# Designing a nanobody against 5-hydroxyisourate hydrolase

The target is 5-hydroxyisourate hydrolase: MGKLTTHVLDTAKGKPGAEIEVSLFRLDGNTLQHVITMTTNHDGRTNEPLLEETDFQRGKYQLQFNTAEYFIKSGVALSDIPFLDDVVIRFGIDDEKAHYHVPLLVSPYSFSTYRGS

The starting nanobody, numbered sequentially along its chain: EVQLVESGGGVVQPGGSLRLSCAASGFTFSDYSMSWVRQAPGKGPEWVSWIEDDGSLAFYADSVKGRFTISRDNSKNTLYLQMNSLRPEDTALYYCARDEDDTPLSNWEYSSQGTLVTVSS

A model of the two together, with the target as the first chain:
Amino acid sequence: MGKLTTHVLDTAKGKPGAEIEVSLFRLDGNTLQHVITMTTNHDGRTNEPLLEETDFQRGKYQLQFNTAEYFIKSGVALSDIPFLDDVVIRFGIDDEKAHYHVPLLVSPYSFSTYRGS
Amino acid sequence: EVQLVESGGGVVQPGGSLRLSCAASGFTFSDYSMSWVRQAPGKGPEWVSWIEDDGSLAFYADSVKGRFTISRDNSKNTLYLQMNSLRPEDTALYYCARDEDDTPLSNWEYSSQGTLVTVSS
């Protein structure tokens, strides 16, 4: 059975991105439908998959990570309008039986993601 | 059983180089992405680098970019970390870890002992 997971790594400090709010949305036409919001744990992961079992379905999705709040709480001096505010990843799930791992590697000025499993 | 065995650590002066190895057994190495993680005395674990299962993509913590290079040889079931321009703050016990989804930081205790790197004059 497929599932959706994530992992946040703080590449500026070289450690897990802990206590970051992660929100998942499903696209319904042009409208975003909120699915779930979780907070990353001390390992930078969510304690449960973002989608699993019957909730894991084909479709278009969006992840939102509250990254600017994280850096501000960790003492990073950001400009008045941070370069990276929230980080948003729009992606698709096509294989209903696959594990989709969508991590975020983030610093105040850059981010990366990839599809893992 | 899954085993990860690190080697190549030692004592080196600032500016020096070391190459760490991680020999993997008990699983299909080429199916998993791999990471290096380090733990300095009295501190929590710090992620260092990651490499994808076929070696085509790698990422680094900002503190080591440009100095460290992760690589793998899937024919030898071995992961490597080339560490150049070493600094005292790189002093730590270095561990390799399998696939981030299936290998939380605590899970590396089952599969590896780590190799100690000490950077001091």

All structures and binding effects described here are computed, and it would take experiments to confirm them.

## 1. What does asparagine in place of Pro104 do?

Predicted affinity falls relative to the starting design, which is the reference until a change improves on it. Pro104, in the binder's CDR3 loop, only grazes the target's Asp43 and Arg45, yet with asparagine the binder has no reliable placement on the target. Such light contact does little to explain the loss. Proline restricts the backbone, so it may help by holding the loop in shape.

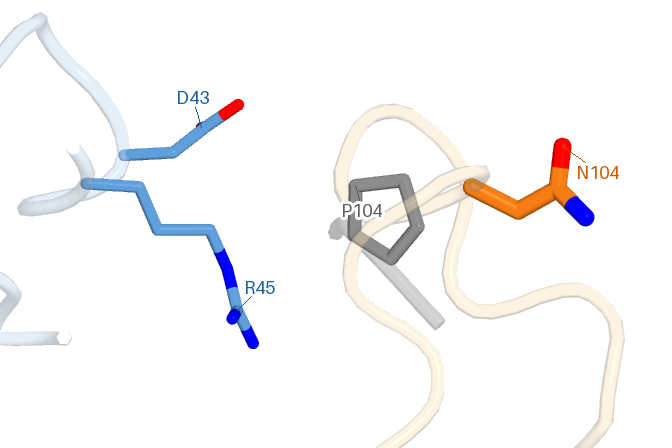
Asparagine (new side chain, orange) in place of Pro104 (old side chain, gray), with the target's Asp43 and Arg45 in blue. In every panel, a dashed line is a polar contact in that particular model; the text follows the consensus of the predictions, so the two can differ.

## 2. How does the binder fare with proline in place of Phe59?

Its predicted affinity is lower. Phe59, on the binder strand that follows the CDR2 loop, rests against the target's Leu105, Ser112 and Tyr114, a largely nonpolar patch that suits an aromatic ring. The proline variant yields no convincing complex. Proline probably covers too little of this patch, and it may also distort the strand.

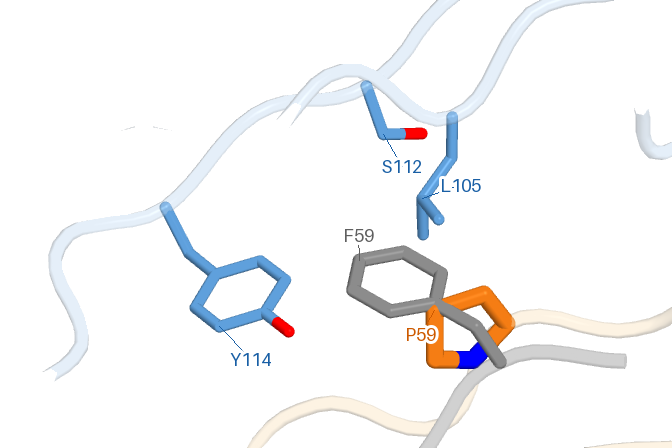
Proline in place of Phe59, with the target's Leu105, Ser112 and Tyr114.

## 3. What happens with threonine in place of Asp101?

Predicted affinity falls. In the reference, this CDR3 aspartate forms a salt bridge with the target's Arg45 and lies against its His101 and Ser117. With threonine, the binder's position becomes uncertain. A neutral side chain cannot pair charges with arginine, so losing the salt bridge is a likely cause.

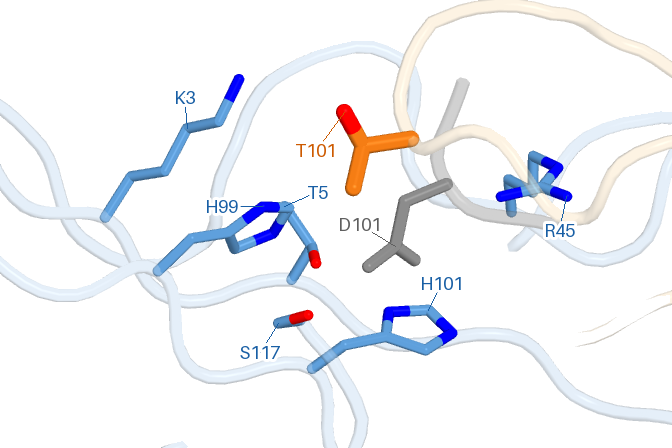
Threonine in place of Asp101, overlaid on the earlier design's pose, with target residues including Arg45, His101 and Ser117.

## 4. What is the effect of aspartate in place of Glu100?

The variant has lower predicted affinity than the reference. The binder's Glu100, also in CDR3, hydrogen-bonds to the target's Arg45 through its backbone, whereas the aspartate variant finds no clear way to sit on the target. Aspartate has the same backbone and charge, so that bond alone does not explain the result. The shorter side chain may favor a different loop shape.

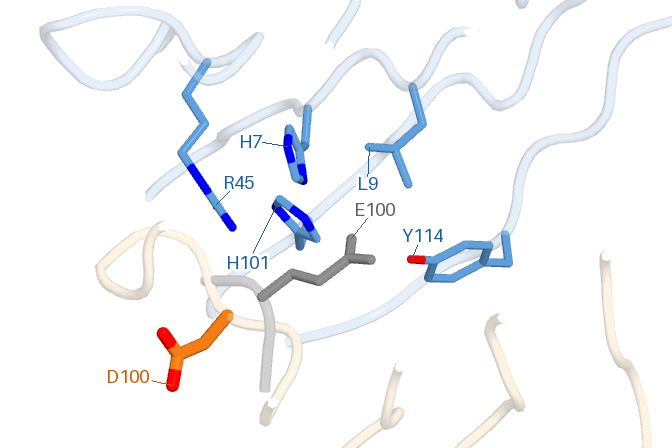
Aspartate in place of Glu100, with the target's His7, Leu9, Arg45, His101 and Tyr114.

## 5. What about arginine in place of Glu100?

Here too predicted affinity is lower. The modelled complex is too uncertain to show whether the backbone bond to the target's Arg45 survives. A positive charge near that arginine could be unfavorable, but aspartate keeps the negative charge and also loses ground. Together, the two rounds suggest that glutamate's particular length and charge suit this loop.

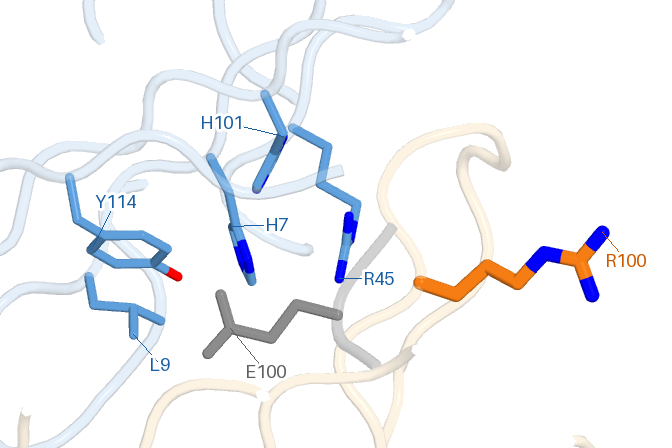
Arginine in place of Glu100, with the target's His7, Leu9, Arg45, His101 and Tyr114.

## 6. What comes of proline in place of Thr103?

Predicted affinity probably falls, though this result is less certain. The binder's Thr103, in the middle of CDR3, makes only glancing contact with the target's Arg45, and the proline variant cannot be placed with confidence. The change removes a hydroxyl and a backbone NH and puts two prolines in a row, which may stiffen the loop in an unhelpful shape.

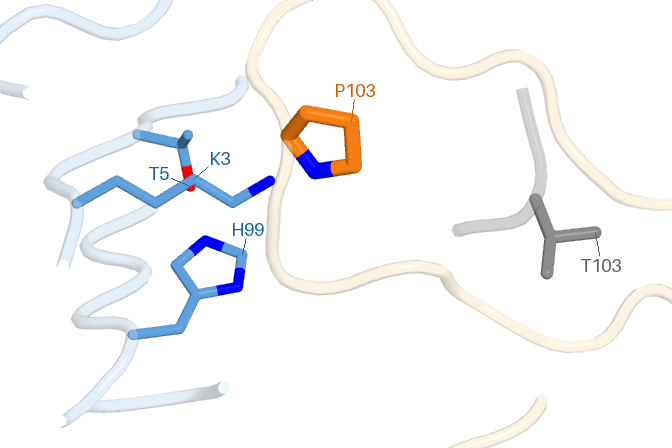
Proline in place of Thr103, overlaid on the earlier design's pose, with the target's Lys3, Thr5 and His99.

## 7. How does tyrosine in place of Leu57 compare?

Predicted affinity is lower with tyrosine. Leu57, in the binder's CDR2, just brushes the target's Tyr114. Two tyrosine rings can stack in principle, but no dependable binding arrangement emerges for this variant. The larger side chain may not fit here, although the contacts do not establish a cause.

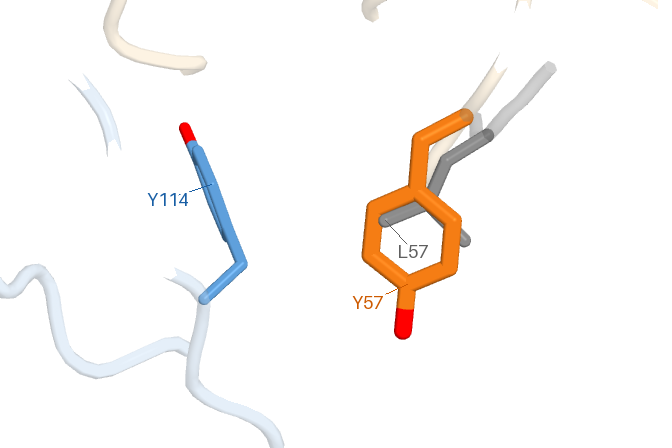
Tyrosine in place of Leu57, with the target's Tyr114.

## 8. What does arginine in place of Trp50 do?

It makes predicted affinity fall. The binder's Trp50, on the strand leading into CDR2, presses against the target's Tyr114, and with arginine the complex is poorly defined. Tryptophan offers a broad aromatic surface, and a flexible, charged side chain is probably a poor substitute against the tyrosine ring.

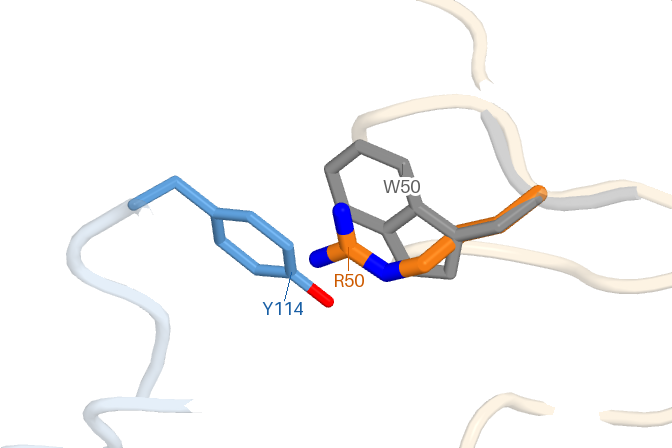
Arginine in place of Trp50, overlaid on the earlier design's pose, with the target's Tyr114.

## 9. How does the design respond to isoleucine in place of Asp101?

Its predicted affinity falls. Isoleucine cannot reproduce the aspartate's salt bridge to the target's Arg45, and the variant has no trustworthy position on the target. Polar threonine and nonpolar isoleucine both fall short here, which points to the missing charge. Both also branch close to the backbone, so shape could contribute.

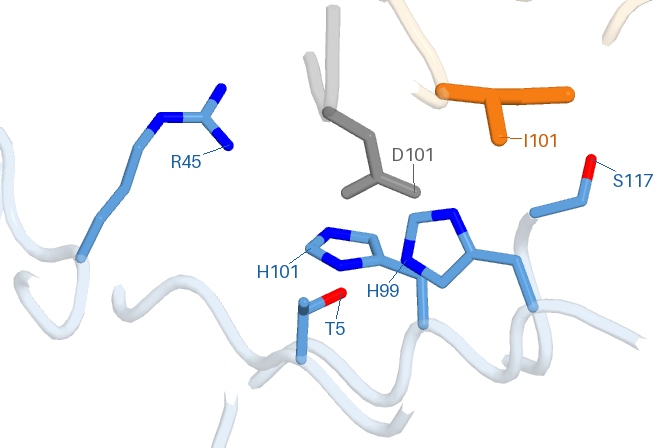
Isoleucine in place of Asp101, overlaid on the earlier design's pose, with target residues including Arg45, His101 and Ser117.

## 10. What follows from valine in place of Phe59?

Predicted affinity is lower, so the starting design remains the reference. Phenylalanine spans the target's Leu105, Ser112 and Tyr114, while the valine variant's contacts cannot be assigned reliably. Valine is hydrophobic and sits well in strands, so its loss alongside proline's suggests that this patch needs the reach and flat face of the ring.

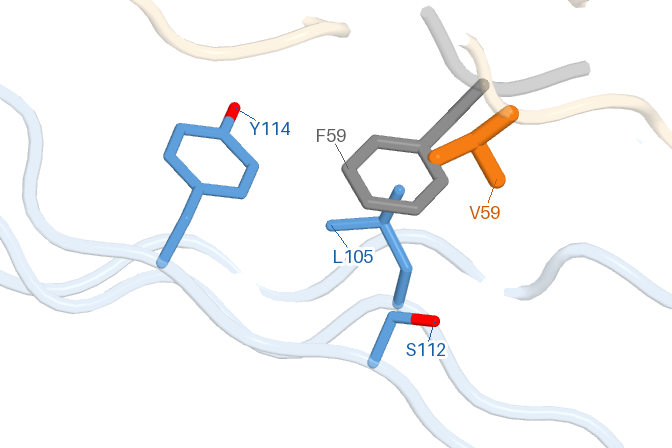
Valine in place of Phe59, with the target's Leu105, Ser112 and Tyr114.

## 11. What happens with serine in place of Thr103?

Predicted affinity rises, and this variant becomes the reference. Where threonine only skims the target's Arg45, serine nestles against the target's His7 and hydrogen-bonds to both His7 and His101. Its neighbors gain as well: the backbone of the binder's Asp101 bonds to the target's His101, and the binder's Asp102 bonds to the backbone of the target's Ser117.

Serine keeps threonine's hydroxyl but lacks its methyl group. The smaller side chain probably lets the loop settle where that hydroxyl can reach the histidines.

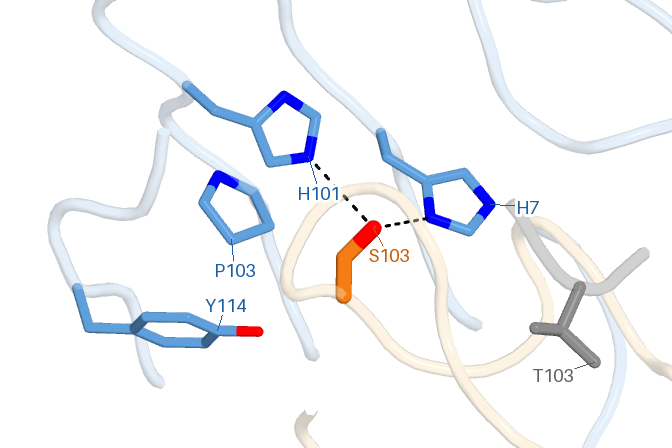
Serine in place of Thr103, with the old binder overlaid on the new pose and the target's His7, His101, Pro103 and Tyr114.

## 12. What is the effect of glutamate in place of Leu105?

Against the new reference, which carries Ser103, predicted affinity falls. Leu105 in the binder's CDR3 fits against the target's Leu9, Lys15 and Pro16. Glutamate leaves that patch and makes only faint contact with the target's Asp43 and Arg45. The binder's Ser103 also loses its bond to the target's His101, and its Pro104 loses both a backbone bond to the target's His7 and contact with Leu9. Leucine seems to be a nonpolar anchor that holds the neighboring residues in position.

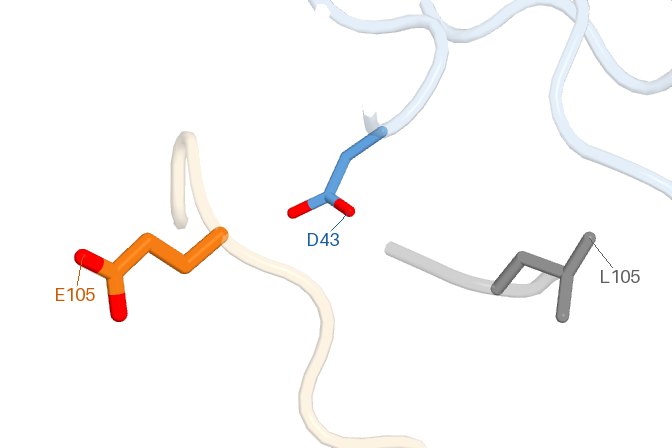
Glutamate in place of Leu105, with the old binder overlaid on the new pose and the target's Asp43.

## 13. How does asparagine in place of Ser103 compare?

Predicted affinity is lower than with serine. Asparagine still hydrogen-bonds to the target's His7 and His101 and lies against both, and the binder's Asp62 gains a bond to the target's Thr11. However, backbone bonds disappear between the binder's Asp101 and the target's His101, and between the binder's Pro104 and the target's His7. The larger side chain may hold the loop's backbone away from the target, which would also fit serine's advantage over threonine.

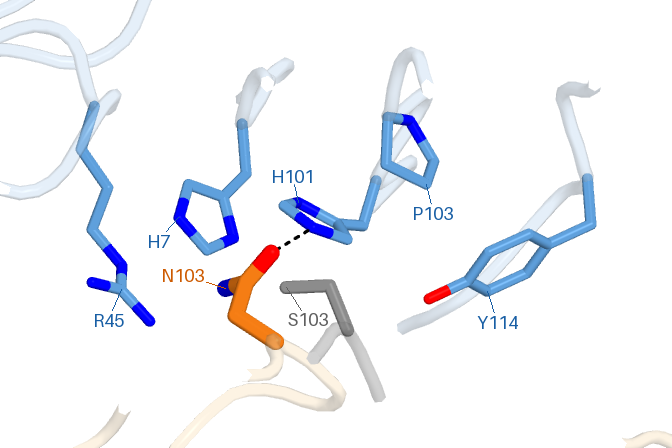
Asparagine in place of Ser103, with the target's His7, Arg45, His101, Pro103 and Tyr114.

## 14. What comes of serine in place of Asp101?

With this change, predicted affinity falls. The aspartate's salt bridge to the target's Arg45 and its backbone bond to the target's His101 vanish, and serine makes no lasting contact. Along the binder's loop, Asp102, Ser103 and Pro104 lose hydrogen bonds to the target's Ser117, His101 and His7, respectively. Serine is unbranched, so lost charge is the simplest explanation for all three replacements at this position.

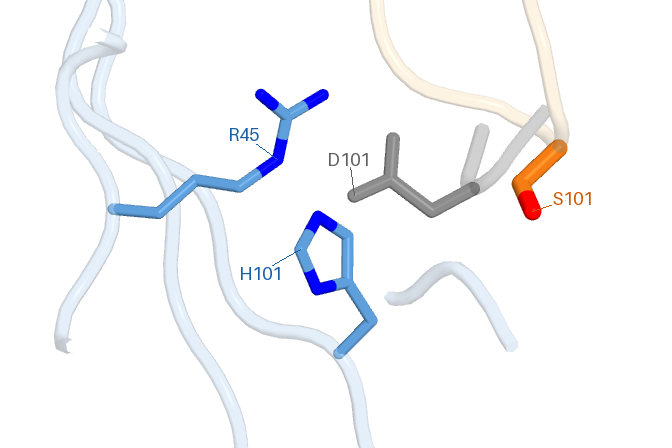
Serine in place of Asp101, with the target's Arg45 and His101.

## 15. How does the binder fare with arginine in place of Glu52?

Predicted affinity rises sharply, and the variant, carrying both Arg52 and Ser103, becomes the reference. Glu52, in the binder's CDR2, has no consistent partner on the target, whereas arginine hydrogen-bonds to the backbone of the target's Arg115. Elsewhere, the binder's Pro45 gains a backbone bond to the target's Lys15, while its Asp101 gives up the backbone bond to the target's His101.

Arginine is long and can donate hydrogen bonds to a backbone carbonyl, which glutamate's carboxylate cannot. That plausibly accounts for part of the gain, and reversing a charge in an acidic stretch of the binder may also help.

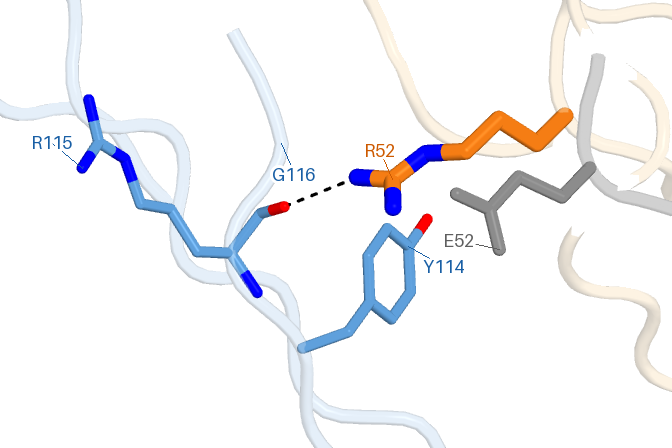
Arginine in place of Glu52, with the target's Tyr114, Arg115 and Gly116.

## 16. What does tyrosine in place of Asn107 do?

Predicted affinity is essentially unchanged, and the reference keeps its asparagine. Asn107, late in the binder's CDR3, makes no persistent contact with the target, and tyrosine only just reaches the target's Asp43. The position appears too peripheral for the added ring to matter.

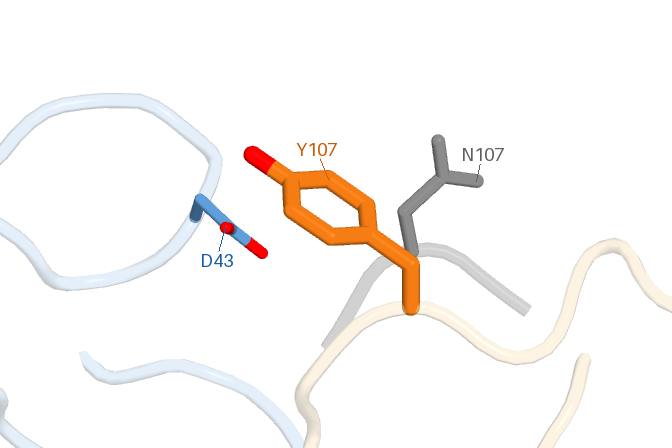
Tyrosine in place of Asn107, with the target's Asp43.

## Which design comes out best?

The best design has serine in place of Thr103 and arginine in place of Glu52. Its predicted affinity is far higher than the starting design's, and its interface is modelled with moderate confidence.

Its sequence is: EVQLVESGGGVVQPGGSLRLSCAASGFTFSDYSMSWVRQAPGKGPEWVSWIRDDGSLAFYADSVKGRFTISRDNSKNTLYLQMNSLRPEDTALYYCARDEDDSPLSNWEYSSQGTLVTVSS

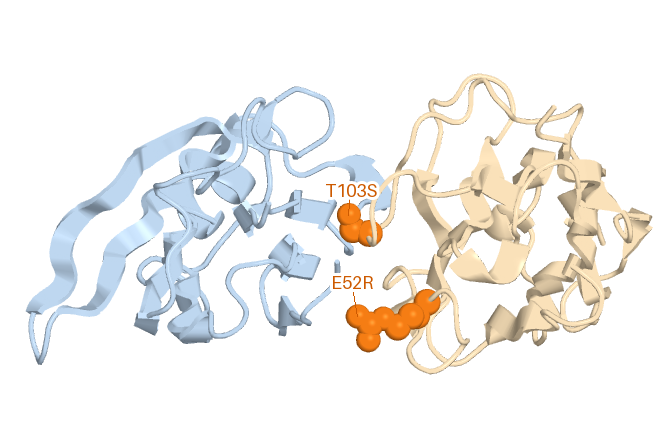
The whole final complex, with the target in pale blue, the binder in pale orange and the changed side chains, Arg52 and Ser103, as orange spheres.

## What does this target want from a binder?

Around the binder's CDR2, the predictions favor aromatic and nonpolar side chains beside a long hydrogen-bond donor. Trp50, Leu57 and Phe59 gather around the target's Tyr114, with Phe59 also covering the target's Leu105 and Ser112, while Arg52 reaches the backbone of the target's Arg115. In the binder's framework, Pro45, Trp47 and Asp62 engage the target's stretch from Leu9 to Lys15, although no round tests them.

In the binder's CDR3, the predictions favor a negative charge at 101 to pair with the target's Arg45, a small hydroxyl side chain at 103 for the target's His7 and His101, and a nonpolar one at 105 for the target's Leu9, Lys15 and Pro16. They also favor keeping the binder's Glu100 and Pro104, possibly for loop shape, while its Asp102 holds the target's C-terminal end.

The changes to avoid in the binder, as modelled, are removing the rings at 50 and 59, neutralizing 101, putting tyrosine at 57 or glutamate at 105, and using a side chain larger than serine at 103. Even close relatives are not interchangeable here: serine gives higher predicted affinity than threonine at 103, and glutamate higher than aspartate at 100.